# Substitutions in an antibody Fv against RelE

The target is the mRNA-degrading endonuclease RelE of the RelBE toxin-antitoxin system, from Actinomycetes.

Target sequence (residues written without a prefix): MSESRTSGPYRVVLSSAAVRSLHKVPPRIAEALVTFAFVALADNPQRRGKRLVAEFAGLWSARRGDYRIIYEIDDEVRVVGIVRVAHRSEAYRAP

Starting Fv (heavy chain H: and light chain L:, each numbered sequentially): VH: QVQLVQSGAEVKKPGSSVKVSCKVSGGTLRREVINWVRQAPGQGLEWMGRIVLSSGSANYAQKFQGRVTITADESTSTAYMELSSLRSEDTAVYYCARGDEMGAFGIWGQGTMVTVSS VL: DIQMTQSPSSLSASVGDRVTITCQASQDMSFSYNWYQHKPGKAPNLLISDVSTLQTGVPSRFSGSGSGTHFTFTISSLQPEDIATYYCQHTRLSPYSTFGQGTKLEIK

The two are predicted to dock like this:
Amino acid sequence: MSESRTSGPYRVVLSSAAVRSLHKVPPRIAEALVTFAFVALADNPQRRGKRLVAEFAGLWSARRGDYRIIYEIDDEVRVVGIVRVAHRSEAYRAP
Amino acid sequence: QVQLVQSGAEVKKPGSSVKVSCKVSGGTLRREVINWVRQAPGQGLEWMGRIVLSSGSANYAQKFQGRVTITADESTSTAYMELSSLRSEDTAVYYCARGDEMGAFGIWGQGTMVTVSS
Amino acid sequence: DIQMTQSPSSLSASVGDRVTITCQASQDMSFSYNWYQHKPGKAPNLLISDVSTLQTGVPSRFSGSGSGTHFTFTISSLQPEDIATYYCQHTRLSPYSTFGQGTKLEIK
């Protein structure tokens, strides 16, 4: 069979840091971000976001309104790891 | 139940290469991710690289890029780590470890001592 | 790349003491943080994954906590068998990982 669809959706995994960051956003927003991650990012994480550069190289960012989802992609095992969510004003700040 | 069994200790001369094997038993070959970690005497743990057994895709720590080659033989469920241009500071115990989806190494091989001398 | 700074580099304590080891990441961009115990002549042993998740079979005196870039590992009541070197590890879900330099724990 040379003809199968691209692999199925990516498995989305939340780190404990990502879960804690979701608790810091309004519940309506958190629900929307989780849905976006488990549906849109699972379907096509490369299309739904952009690679980050410089000290954030290797990470990706996807936009949902005023919020950003920061994630990693492991294409070989088809996993999307959600690193954190944040308001756009705080998404890229150093600690 | 996954187990990782490594090849035996080796003594090597400077400038040569060493190839350590890591046989995986009890797991599914298609998704096993095998990492290589070393520890020189008196030093900490140092991640060297990883391989996905089913695809043969490998990634390396920057420090070892160009000197390390990690390969896999899916038919025997075995990963290999080859380190070239050996120096005395490469004397270490070399471990293989299985990484989970979160990147934690829950299962380790027994270690392979590689001594680089004379 | 993310650097892991672990402290202290060595520690001497008495049986029954509370022991705390800290690890600081250079950036809050890591996917997961893990803690390992490593005894001479043995392979490293994963104790805690993802900041605070205790692995099966690991005694409850071991714990982990933290957020952002600052993480702690605690032994609530030190036992003689806890003599080991302890390592924190960050991992990005993509392929790269880094260990802290380790903390050698000895019994007084």

Every structure and change in binding described here is computed, not measured.

## H:V33I/H:S57T

Q: What does adding a methyl group at each of two heavy-chain positions do?

A: Predicted binding stays about the same. In CDR-H1, H:V33 only grazes V77, while isoleucine rests against it. In CDR-H2, threonine lies against E76 just as serine does. The extra contact brings no clear benefit, and the starting design remains the incumbent, the best so far.

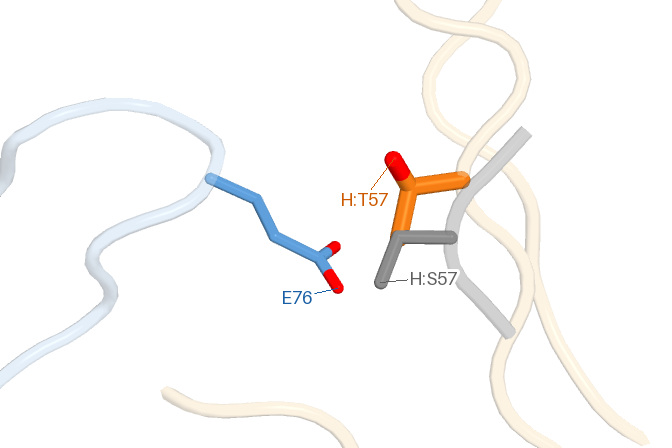
H:S57T beside E76, with the old side chain gray, the new one orange and target residues blue. The close-ups each come from a single predicted structure, whose polar contacts are dashed; the description keeps to bonds found in a majority of the models.

## L:R92F/L:L93A

Q: How does CDR-L3 respond to phenylalanine and alanine at these neighboring positions?

A: Computed binding goes down sharply, and the mutant cannot be placed reliably on the target. In the incumbent, L:R92 forms a salt bridge with E72 and hydrogen bonds to the backbone of A57 and G58, while L:L93 lies against E72, V79, V80 and G81. Phenylalanine cannot supply those polar bonds and alanine covers less surface, so either could be responsible.

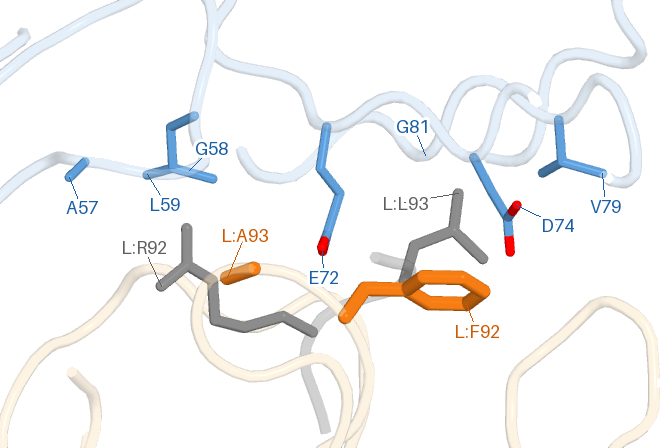
L:R92F/L:L93A with A57, G58, E72 and V79.

## L:F31Q/L:S94Y

Q: What if CDR-L1 gives up an aromatic ring and CDR-L3 acquires one?

A: Predicted affinity falls steeply. No dependable complex emerges, leaving only the old contacts as clues. L:F31 covers V13, L14, S15 and G81, a partly hydrophobic patch that glutamine may suit poorly. L:S94 bonds to E72 through its backbone, where a bulky tyrosine might disturb the fit. The incumbent stays.

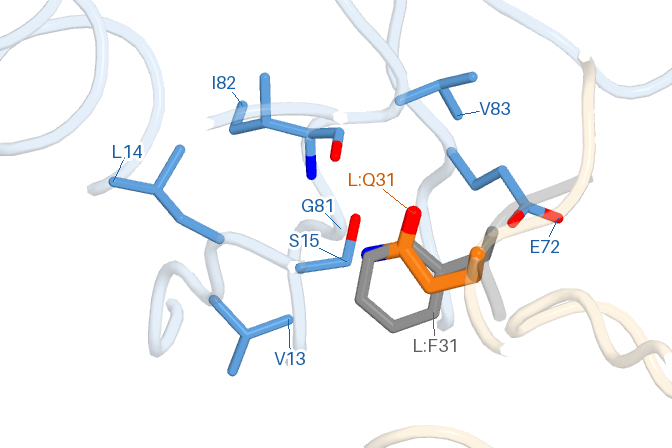
L:F31Q among V13, L14, S15 and G81.

## H:M102R/L:M29I

Q: What comes of replacing methionines in CDR-H3 and CDR-L1?

A: Computed binding is essentially unchanged. H:M102 touches V13, whereas arginine hydrogen bonds to the backbone of L14. L:M29 reaches both F56 and L59, and the shorter isoleucine keeps only L59. Gains and losses may cancel, or each may be small. Neither substitution is carried forward.

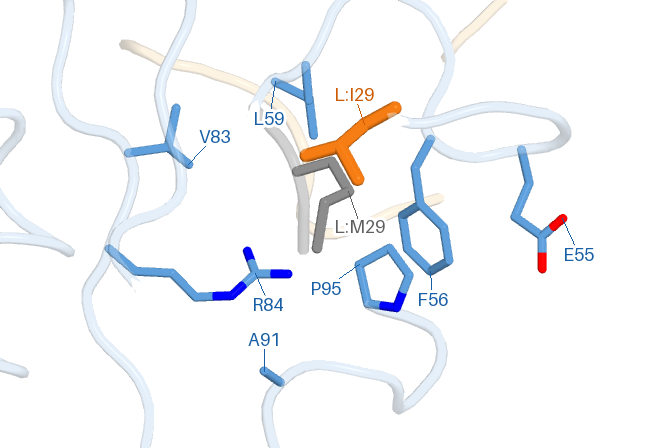
L:M29I near F56 and L59.

## L:D28N

Q: Does it matter whether this CDR-L1 residue is charged?

A: Hardly, as predicted affinity holds about level. Aspartate makes a backbone hydrogen bond to R84, while asparagine instead touches P95 at the target's C-terminus. Neither the negative charge nor that bond appears essential, and the incumbent is retained.

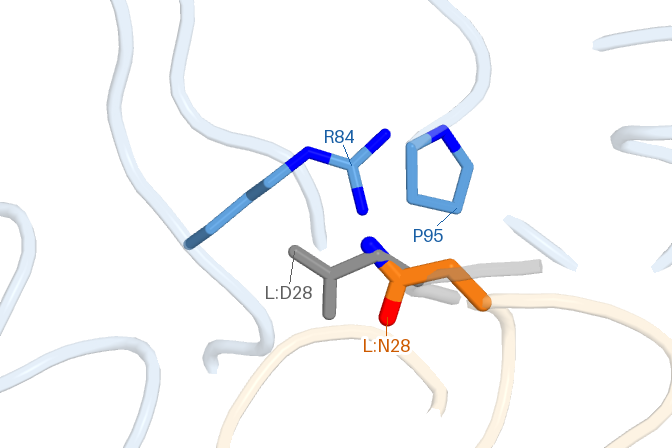
L:D28N with R84 and P95.

## L:R92Q/L:L93F

Q: How do glutamine and phenylalanine fare in CDR-L3?

A: The pair is computed to be highly unfavorable, and its position on the target is uncertain. Glutamine can donate hydrogen bonds but cannot replace arginine's salt bridge with E72. Phenylalanine remains hydrophobic but may be too broad for leucine's place beside V79 and G81. Because both positions change together again, their contributions remain unresolved.

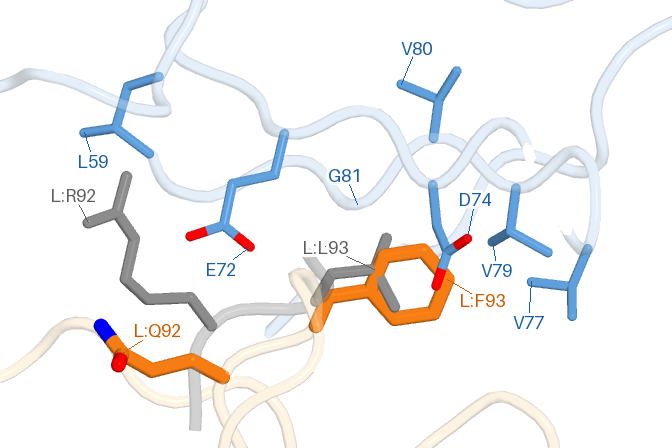
L:R92Q/L:L93F with E72, V79, V80 and G81.

## H:E101Y/L:F31N

Q: What follows from tyrosine in CDR-H3 together with asparagine in CDR-L1?

A: Predicted binding is much weaker, with no trustworthy arrangement of the complex. Tyrosine lacks the charge that pairs H:E101 with R11, and asparagine offers a small polar group where L:F31 lays a ring across V13 to S15. Either loss could matter, and the mutant is dropped.

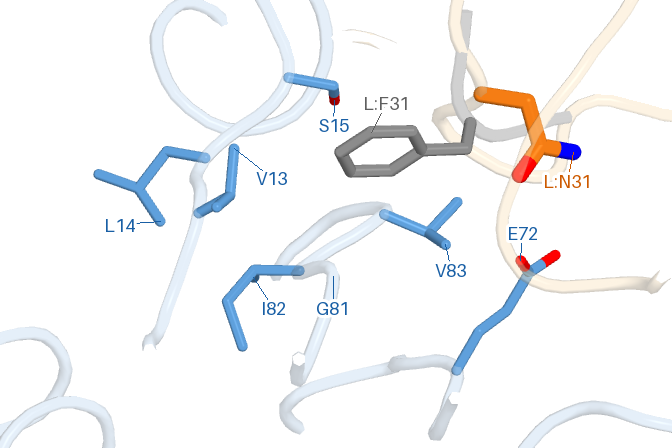
L:F31N near V13, L14, S15 and G81, with the mutant laid onto the earlier design's pose.

## L:F31T

Q: What happens when threonine at L:31 is the only change?

A: Computed binding goes down a long way, and the Fv again has no well-defined placement. This time the effect belongs to one position. Threonine is probably too small and polar to cover the surface around V13, L14 and G81. Losing the ring could therefore also account for the glutamine and asparagine mutants.

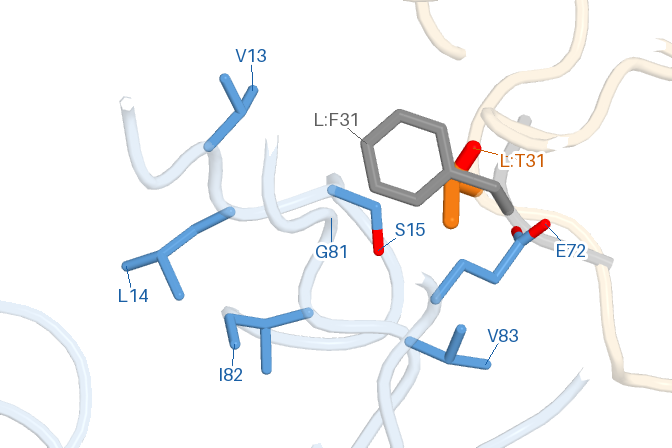
L:F31T with V13, L14, S15 and G81.

## L:D28T/L:M29T

Q: What do two adjacent threonines do in CDR-L1?

A: Predicted affinity rises. L:T28 gives up the backbone bond to R84 and settles against A94 and P95, while L:T29 keeps methionine's contacts with F56 and L59. Threonine's methyl group plausibly suits the nonpolar end of the target chain, although neither substitution is tested alone. This mutant becomes the incumbent.

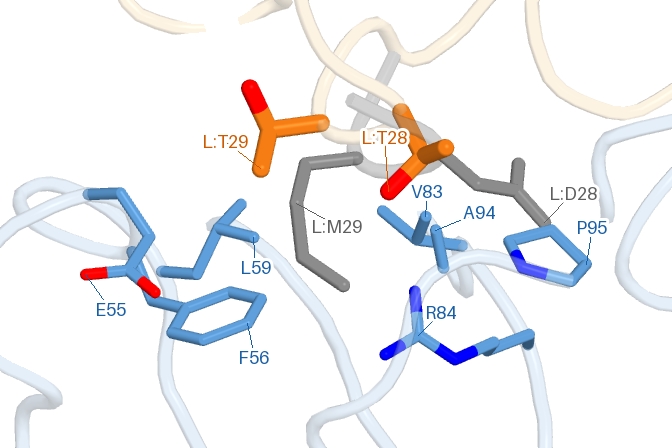
L:D28T/L:M29T with F56, L59, R84, A94 and P95.

## L:P95M

Q: What is the effect of exchanging this CDR-L3 proline for methionine?

A: Computed binding goes up substantially. Proline has no lasting contact with the target, whereas methionine reaches I73 and D74. Nearby, L:S94 gains a hydrogen bond to D74, and in CDR-L2, L:V51 meets S16.

Three hydrogen bonds disappear: H:S57 to E76, L:R92 to the A57 backbone, and the L:L93 backbone to E72. The new nonpolar contact, perhaps helped by a loop freed from proline's constraint, seems to outweigh them. L:M95 joins the two threonines in the incumbent.

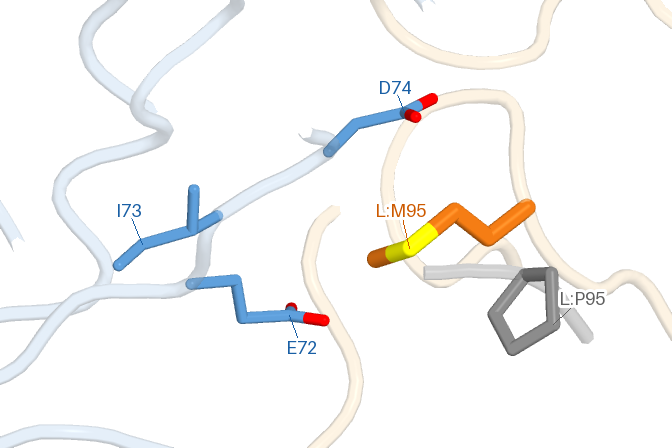
L:P95M beside E72, I73 and D74.

## L:F31K/L:L93I

Q: How does the design take lysine in CDR-L1 and a leucine isomer in CDR-L3?

A: Predicted binding becomes far weaker, and no reliable complex is found. In the incumbent, L:F31 touches V13, S15, G81 and V83, and lysine would bring a charge to that largely nonpolar surface. Isoleucine may also fit differently against E72, V79 and G81, but the ring's loss could be explanation enough. Neither is kept.

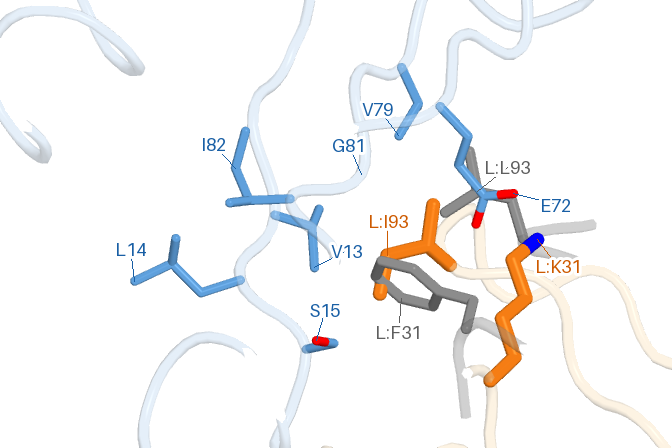
L:F31K/L:L93I with V13, S15, E72, V79 and G81.

## L:T29K/L:S97T

Q: What about lysine at L:29 in CDR-L1, with threonine at L:97 in CDR-L3?

A: The combination is computed to be favorable. Lysine preserves the contacts with F56 and L59 and adds a hydrogen bond to the A57 backbone, while L:F31 picks up L14. Position L:97 has no persistent target contact before or after. Lysine's hydrocarbon stem and polar tip offer the likelier explanation, though threonine could act indirectly. Both enter the incumbent.

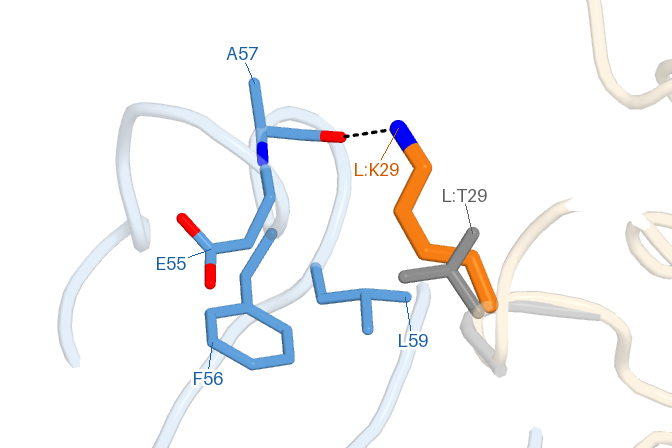
L:T29K with E55, F56, A57 and L59.

## L:T28S/L:L93Q

Q: What results from making both of these light-chain positions more polar?

A: Predicted affinity falls markedly. Serine keeps P95 but loses A94. Glutamine hydrogen bonds to the G58 backbone and, through its own backbone, to E72, yet abandons V79 and G81. L:R92 also sits less closely against E72, and L:M95 leaves I73.

The new bonds, and added contacts from H:M102 to V13 and L:D50 to S15, apparently cannot make up for the lost packing. The incumbent stands.

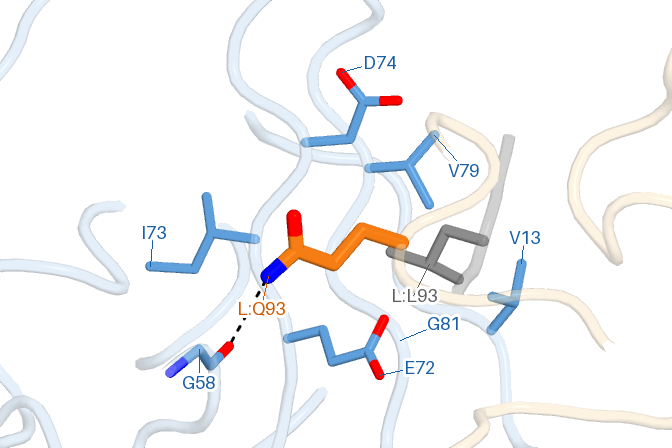
L:L93Q with G58, E72, V79 and G81.

## L:T28V/L:S94L

Q: What if two hydroxyl-bearing side chains become hydrophobic?

A: Computed binding goes down heavily. Valine touches P95 but not A94, and leucine trades serine's hydrogen bond to D74 for contact with V77. L:F31 also loses L14 and I82. H:M102 gains V13 and a like-charge approach between H:R31 and R78 disappears, but the mutant still trails the incumbent. The lost D74 bond is a plausible cause, though it is not isolated.

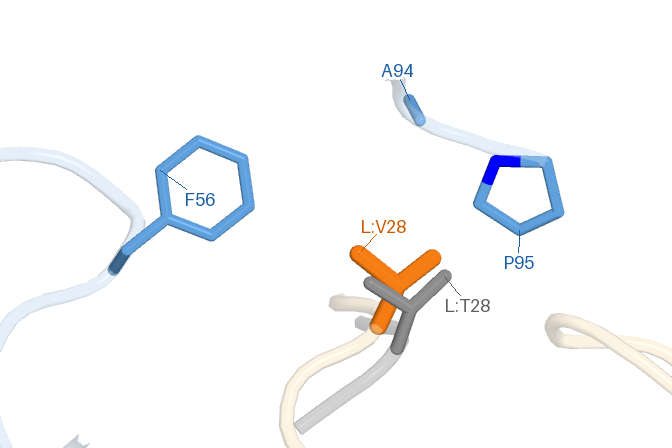
L:T28V with F56, A94 and P95.

## H:E101L/L:K29W

Q: How do leucine and tryptophan compare with these two charged residues?

A: Predicted binding is weaker. Leucine touches R11 and V79 but gives up glutamate's salt bridge with R11 and its contact with V13. Tryptophan spreads across F56, L59, V83, R84 and P95 without lysine's bond to A57, and L:F31 slips off L14 and I82. Broader contact at L:29 does not seem to repay these losses, so the incumbent is unchanged.

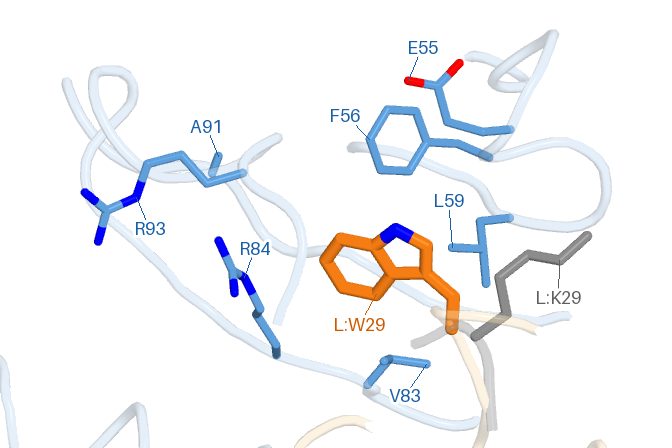
L:K29W with F56, L59, V83 and R84.

## H:V33H/H:R50Q

Q: What do histidine in CDR-H1 and glutamine in CDR-H2 do?

A: This pair is computed to be strongly unfavorable, and its binding geometry is uncertain. Glutamine cannot reproduce the salt bridge between H:R50 and D74. Histidine adds bulk and polarity where valine only brushes V77. The missing charge is a reasonable suspect, but histidine may contribute. Neither is adopted.

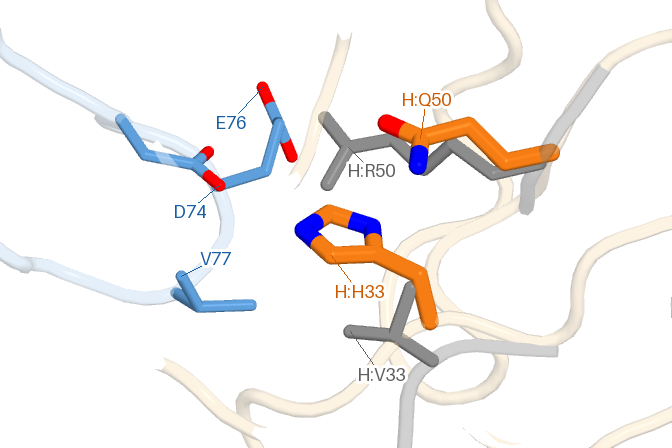
H:V33H/H:R50Q near D74, E76 and V77, with the mutant laid onto the earlier design's pose.

## The final design

The best design carries L:D28T/L:M29K/L:P95M/L:S97T and the original heavy chain. Its predicted binding is much stronger than that of the starting Fv, and its interface is modelled with confidence.

Final sequence: VH: QVQLVQSGAEVKKPGSSVKVSCKVSGGTLRREVINWVRQAPGQGLEWMGRIVLSSGSANYAQKFQGRVTITADESTSTAYMELSSLRSEDTAVYYCARGDEMGAFGIWGQGTMVTVSS VL: DIQMTQSPSSLSASVGDRVTITCQASQTKSFSYNWYQHKPGKAPNLLISDVSTLQTGVPSRFSGSGSGTHFTFTISSLQPEDIATYYCQHTRLSMYTTFGQGTKLEIK

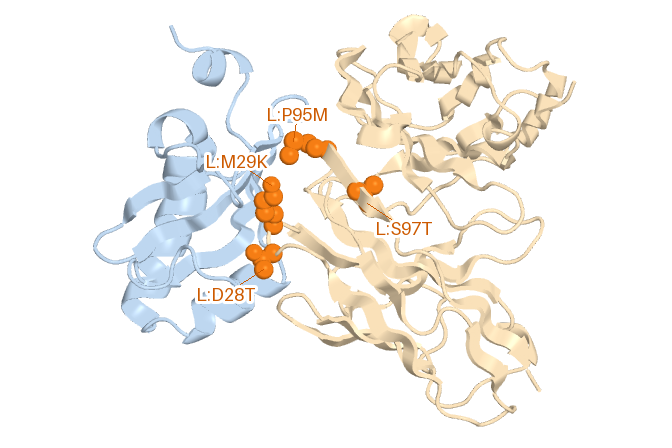
The final complex, with the target pale blue, the binder pale orange and side chains that differ from the start as orange spheres.

## What RelE wants from a binder

The predictions favor nonpolar coverage of the target's strands. The clearest cases, each backed by a single substitution, are phenylalanine at L:31 over V13, L14 and G81, and methionine at L:95 against I73 and D74. Leucine at L:93, beside V79 and G81, also looks worth keeping, although its replacements all come paired with other changes.

Around this core, they favor complementary charges and hydrogen bonds: L:R92 with E72, H:R50 and L:S94 with D74, and H:E101 with R11. In CDR-L1, threonine at L:28 suits A94 and P95, while lysine at L:29 spans F56 and L59 and bonds to A57. The evidence for all of these comes from double mutants and is less specific.

The predictions argue against small or polar residues at L:31, removing the salt bridges, or trading the D74 hydrogen bond for hydrophobic bulk. An added contact is a poor guide by itself, since several mutants make new ones while computed binding stays level or goes down.